# Varying a minibinder against an IS200/IS605 family transposase

The target was a bacterial IS200/IS605 family transposase.

Target sequence: MEIDSRRHSRSALGYHFVFGTKRRWRVFFGKVEAALKRVLSEASSGAGYGLELVGVDGDHVHLFVTAPPDTPPSEVARRLKGVSARRMRAIFPCLDRRVPGGSLWSPSFFVASVGAISEGAVRRYVAAQGASA

Starting binder sequence: GFSDAEITRMARIVLANRGKPQVVFQVGGGPLRVYYIREDPDDDDEFPDEVLEQYAFEVIKDHLAEIEVIVQ

Predicted structure:
Amino acid sequence: MEIDSRRHSRSALGYHFVFGTKRRWRVFFGKVEAALKRVLSEASSGAGYGLELVGVDGDHVHLFVTAPPDTPPSEVARRLKGVSARRMRAIFPCLDRRVPGGSLWSPSFFVASVGAISEGAVRRYVAAQGASA
Amino acid sequence: GFSDAEITRMARIVLANRGKPQVVFQVGGGPLRVYYIREDPDDDDEFPDEVLEQYAFEVIKDHLAEIEVIVQ
């Protein structure tokens, strides 16, 4: 019997997160940006998550994270935000002046989880939302 | 694929429902679920609407697959 273990890895809930900085402070440039990418990669690996991409834009980041099945997105966010905030402040003590109170991140996030769908079905759904007909 | 105008419209749906539990896009064989989560509702640190729309647009555009809007 042939087992499709690669497709049945059961390994991945794919999450796309957006975290914004506390008060939208624009801090992720140069050395800070480079360190953030490394810190997030290390935090993800340490938690058993796969971090596929980090996009950084001064005051927010996009993370593409795979996590074990049944891992809630709020758990992933809490783990990554907590570890990264602590590590970044240890590397850059000056962040305390820019983002006071020990917080690096706004207490909010976007998350998207993705599965396969047909383009036609999506277009019909979007059209129904906008057009009353 | 989806046009930027269509993606913007989806992003506005997410933004319009951000004061409710969660907005989920689900169509076909599996959904793209897009949520905006306030972890501390007493904190007044909130992004302007145009920034939230931009974030939602970026998320949806990167995942042009499964979309269904559900308000929880």

All structures and binding outcomes described here were computed, and however reasonable they look, none was measured.

## 1. Y36P

Swapping Y36, in the binder's second strand, for proline gave a poorer predicted binder, so the start remained the running best. Neither version could be placed reliably on the target, leaving no contacts to compare. Proline lacks a backbone NH and may have disrupted the strand.

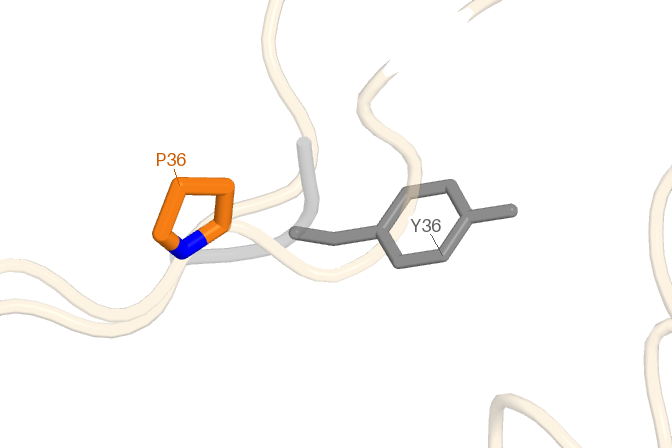
Y36P, with the old binder overlaid on the new pose and no target residue near enough to draw; close-ups show old side chains in gray, new ones in orange and target residues in blue. Each close-up shows one of several predicted models, with close polar atoms joined by dashes; the text goes by what most predictions agree on, which may be fewer bonds.

## 2. P48D

The binder loop swap P48D made no appreciable difference to predicted binding and was dropped. It traded a rigid ring for a negative charge, but the binder's placement stayed uncertain.

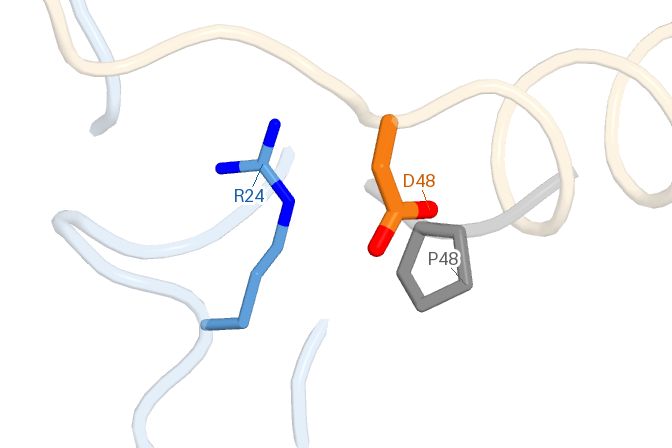
P48D, shown with target R24.

## 3. Y55R

With Y55R, in its second helix, the design was neither a better nor a poorer predicted binder, and tyrosine stayed. Neither the aromatic nor the charged version had a dependable pose from which to explain the tie.

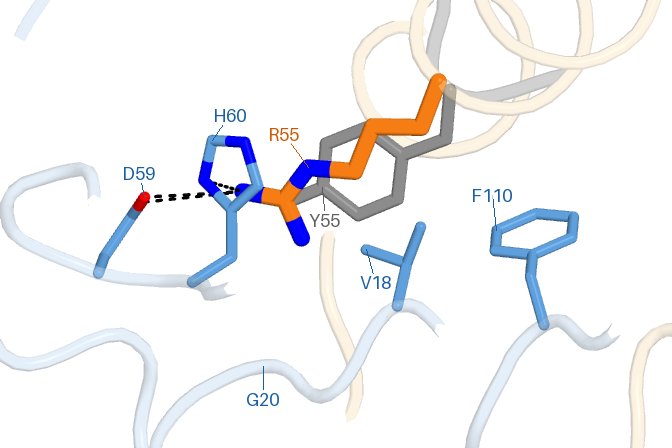
Y55R with target V18, G20, D59, H60 and F110, the old binder overlaid on the new pose.

## 4. V59H

V59H, in the same helix, produced a poorer predicted binder and was discarded. A larger, more polar side chain may have suited the site less well, though there were no trustworthy contacts to confirm this.

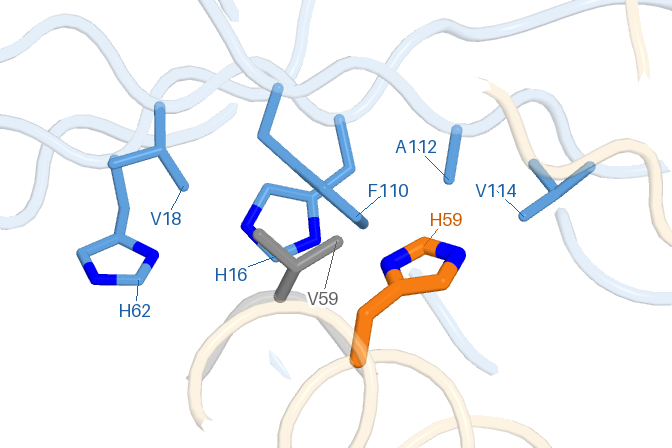
V59H with target H16, V18, H62, F110, A112 and V114.

## 5. F2L

Predicted binding was essentially unchanged by F2L, in a loop at the binder's N-terminus, so the start was still the running best. The leucine made no consistent contact with the target.

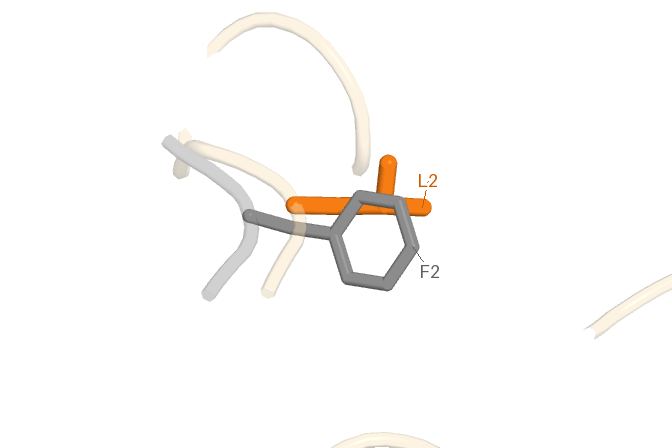
F2L, with the old binder overlaid on the new pose and no target residue within drawing range.

## 6. D62A

D62A, in the second helix, gave a better predicted binder and became the running best. The complex could now be modelled with confidence, with binder A62 resting against target Y125. Removing the aspartate plausibly avoided the cost of stripping water from a charge beside an aromatic ring.

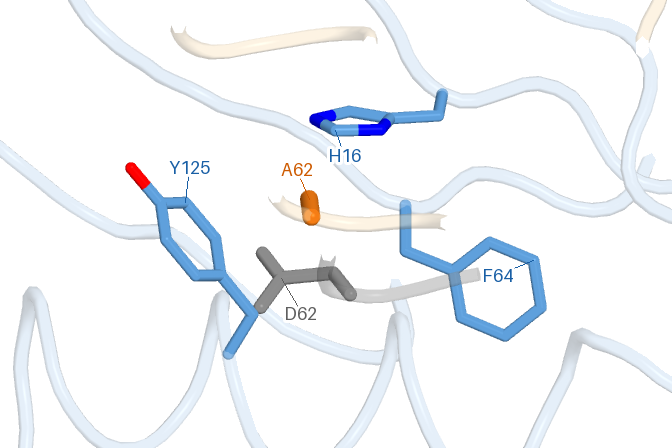
D62A with target H16, F64 and Y125.

## 7. Y36E

The strand swap Y36E made the design a poorer predicted binder and was not kept. The tyrosine had lain against target S108 and F110 and hydrogen-bonded to S108. With glutamate, the pose became unreliable again. Together with step 1, this suggested that the site benefited from an aromatic ring.

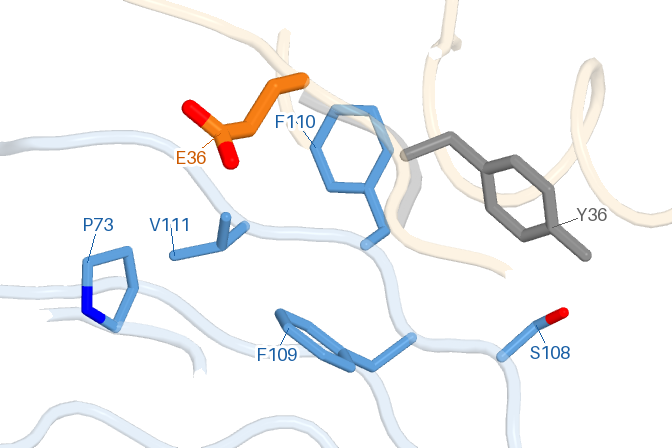
Y36E with target P73, S108, F109, F110 and V111.

## 8. V51W

A poorer predicted binder came from V51W in the second helix, so valine stayed. Valine had touched target R24, whereas tryptophan reached both R24 and D59, and the pose shifted.

Binder E66 and I67 gained contacts with target F64 and V114, respectively. However, binder D45 lost its salt bridge to target K22, binder F47 left target R24, and binder A62 left target Y125. The bulky ring probably displaced more useful interactions than it created.

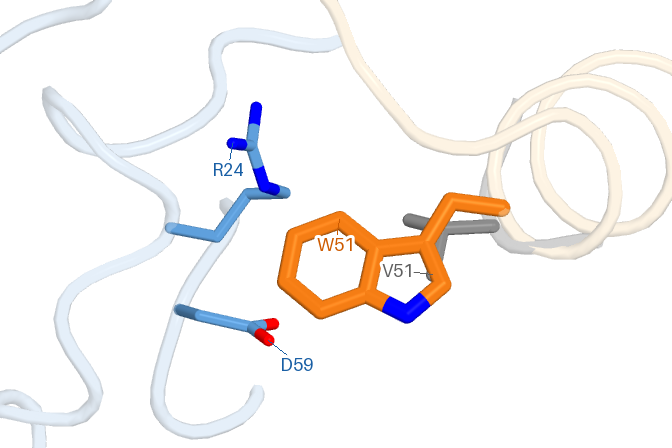
V51W with target R24 and D59, the old binder overlaid on the new pose.

## 9. V59A

V59A was a poorer predicted binder than the running best and was set aside. Valine had nestled against target V18, while alanine only grazed target H16, V18 and A112. The pose moved, and binder A62, H63 and E66 lost their respective contacts with target Y125, V122 and A121. Since histidine had also done worse, a medium-sized hydrophobic side chain seemed the best fit.

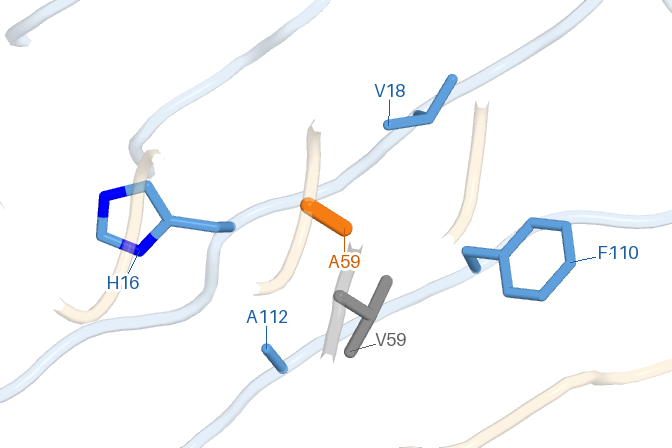
V59A with target H16, V18, F110 and A112.

## 10. Y35R

Y35R, in the second strand, yielded a better predicted binder and joined D62A in the running best. Both residues touched target V111 and formed a backbone-to-backbone hydrogen bond with it, as paired strands do. These unchanged contacts did not explain the gain.

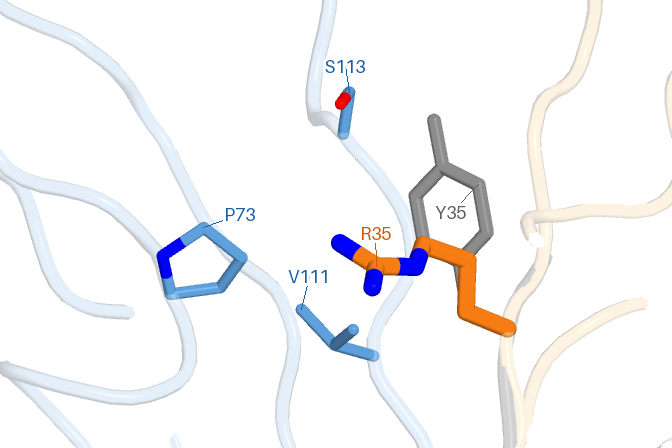
Y35R with target P73, V111 and S113.

## 11. E39Y

The loop swap E39Y left a poorer predicted binder and was dropped. Tyrosine preserved the contacts with target K81, P107 and F109, including the main-chain hydrogen bond to P107. It lost glutamate's salt bridge to target K81 and its hydrogen bond to the backbone of target S108. A new contact between binder R38 and target S108 apparently could not replace those polar interactions.

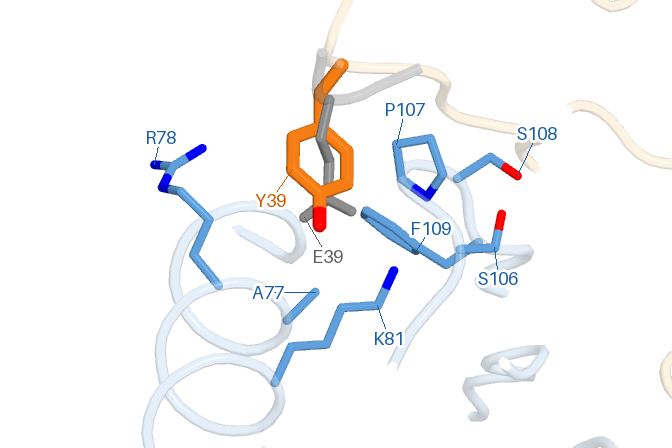
E39Y with target residues including K81, P107, S108 and F109.

## 12. F47A

With F47A, in the binder loop, the design became a far better predicted binder, and the swap was carried forward. Phenylalanine had pressed against target G20, R24 and S106, while alanine merely brushed S106.

Binder V14 now met target F110, binder D45 formed a salt bridge with target R23, and binder E46 hydrogen-bonded to target S106. In exchange, binder Y36 and E39 lost their hydrogen bonds to target S108, and E39 its packing against target P107. The ring may have crowded the target's loops, so that removing it let the binder settle more comfortably.

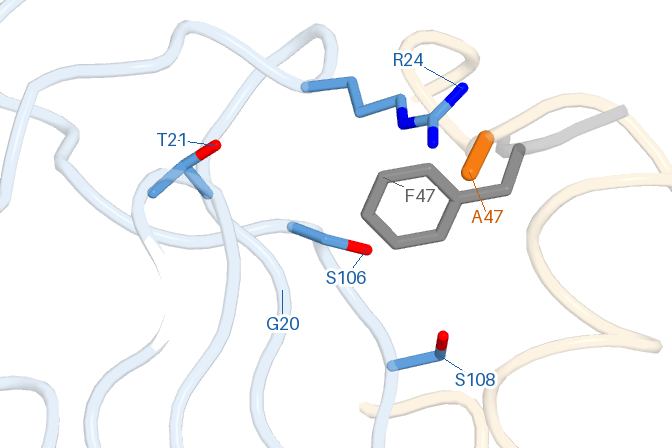
F47A with target G20, T21, R24, S106 and S108.

## 13. H63G

H63G, in the second helix, gave a far better predicted binder and entered the running best. Histidine had hydrogen-bonded to target H16 and touched H16, A112, V114 and V122. Glycine only skimmed target H16 and V114.

Binder R33 gained a main-chain hydrogen bond with target S113, and binder E39 recovered the contacts lost in step 12. Binder D45 gave up its salt bridges to target K22 and R23, and binder E46 its bond to target S106. Glycine usually destabilizes helices, but here the space it freed may have allowed longer strand pairing.

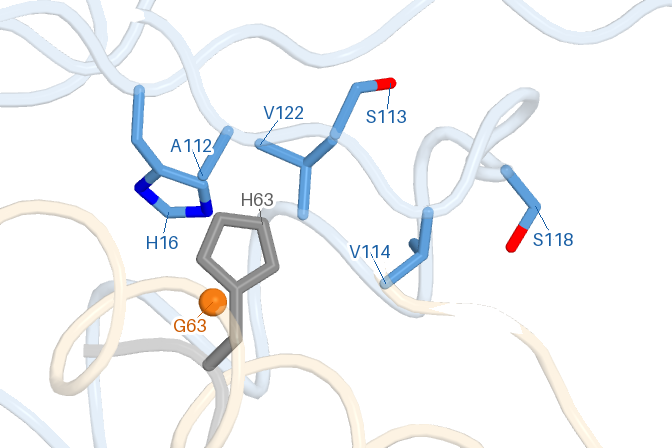
H63G with target H16, A112, S113, V114, S118 and V122.

## 14. V34M

A far poorer predicted binder resulted from V34M in the second strand, and valine was retained. Valine had scarcely reached target V111 and A112, whereas methionine leaned on A112. Meanwhile binder V14, D45 and E66 lost their respective contacts with target F110, P107 and Y125. The longer side chain may have acted as a wedge, and methionine also favors strands less than valine does.

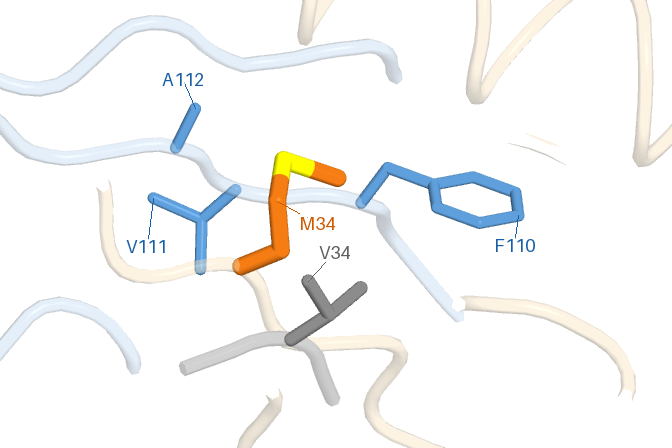
V34M with target F110, V111 and A112.

## 15. Y36F

Y36F was about level with the running best as a predicted binder and was not adopted. Phenylalanine kept tyrosine's contacts with target S108 and F110. Elsewhere, binder E58 came near the like-charged target D57, and binder E39 lost its bond to the backbone of target S108. Read alongside the proline and glutamate swaps, this implied that the ring mattered more than its hydroxyl.

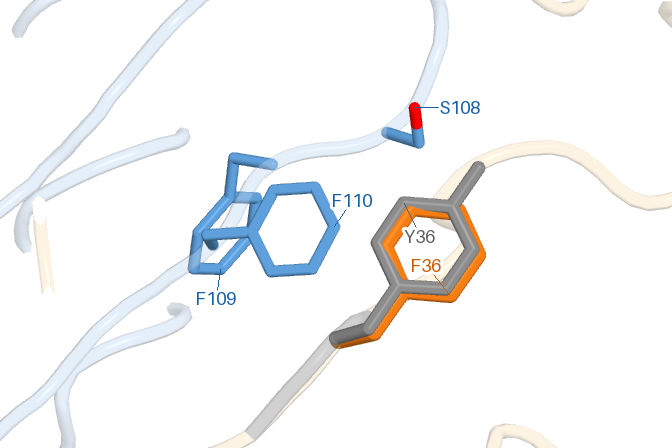
Y36F with target S108, F109 and F110.

## 16. A56Y

The second-helix swap A56Y made a far poorer predicted binder and was rejected. Both residues touched target F110, but with tyrosine present, binder V14 and L15 no longer did. Binder D40 also replaced D45 against target P107. Alanine's small size probably let several binder side chains share the F110 ring.

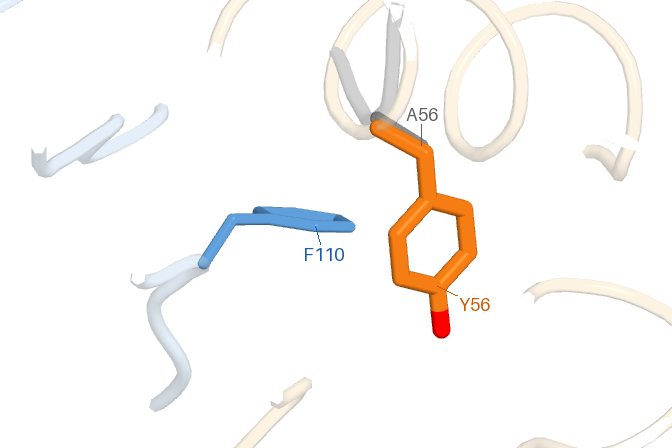
A56Y with target F110, the old binder overlaid on the new pose.

## 17. R35S

R35S gave a comparable predicted binder, so arginine stayed. Serine kept the main-chain hydrogen bond to target V111 but no longer packed against it. Arginine's charge and length therefore seemed dispensable, and the gain in step 10 may have come from removing tyrosine.

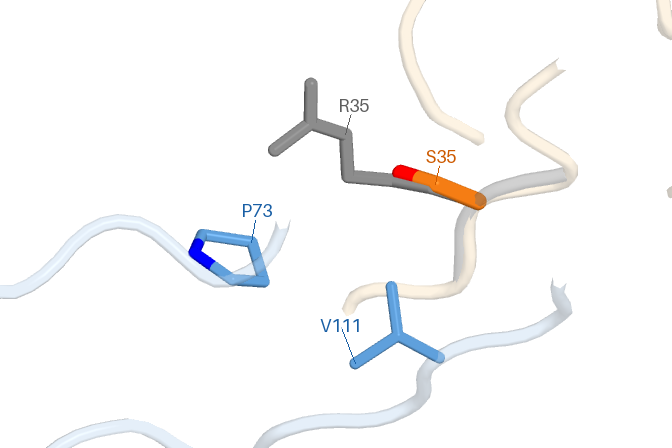
R35S with target P73 and V111.

## The final design and what the predictions favor

The overall best, reached in step 13, combined Y35R, F47A, D62A and H63G. It was a far better predicted binder than the start, with a confidently modelled interface.

Final binder sequence: GFSDAEITRMARIVLANRGKPQVVFQVGGGPLRVRYIREDPDDDDEAPDEVLEQYAFEVIKAGLAEIEVIVQ

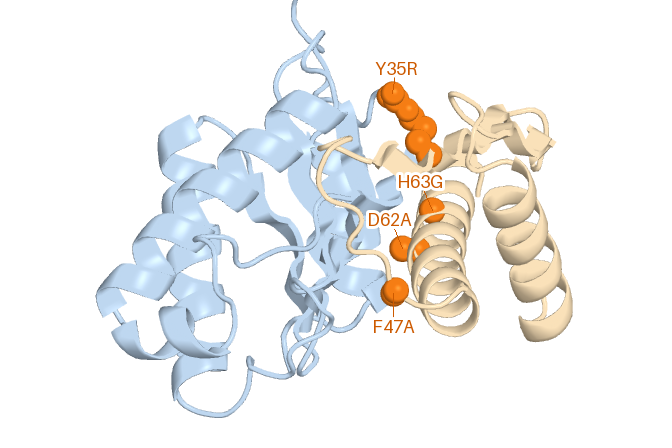
The whole final complex, with the target in pale blue, the binder in pale orange and the side chains that differ from the start as orange spheres.

The predictions favor a binder that pairs a strand with the target, here through the backbones of binder R33, R35 and I37 with target S113, V111 and F109. Either arginine or serine suits position 35. They also favor a hydrophobic cluster around target F110, formed by binder V14, L15, Y36, L52, Y55, A56 and V59, with an aromatic ring at 36, a small residue at 56 and valine at 59.

Acidic loop residues complement the target's lysines: binder E39 pairs with target K81, and binder D43 with target K22, though only E39 was varied. Binder E66, I67 and V69 extend the modelled interface toward target V114 and Y125.

Finally, the predictions favor small, uncharged residues at binder positions 47, 62 and 63. They disfavor extra bulk at 34, 51 and 56, tyrosine at 35 or 39, and proline or glutamate at 36. Against this target, leaving room for neighboring residues often appears more valuable than adding contact through a larger side chain.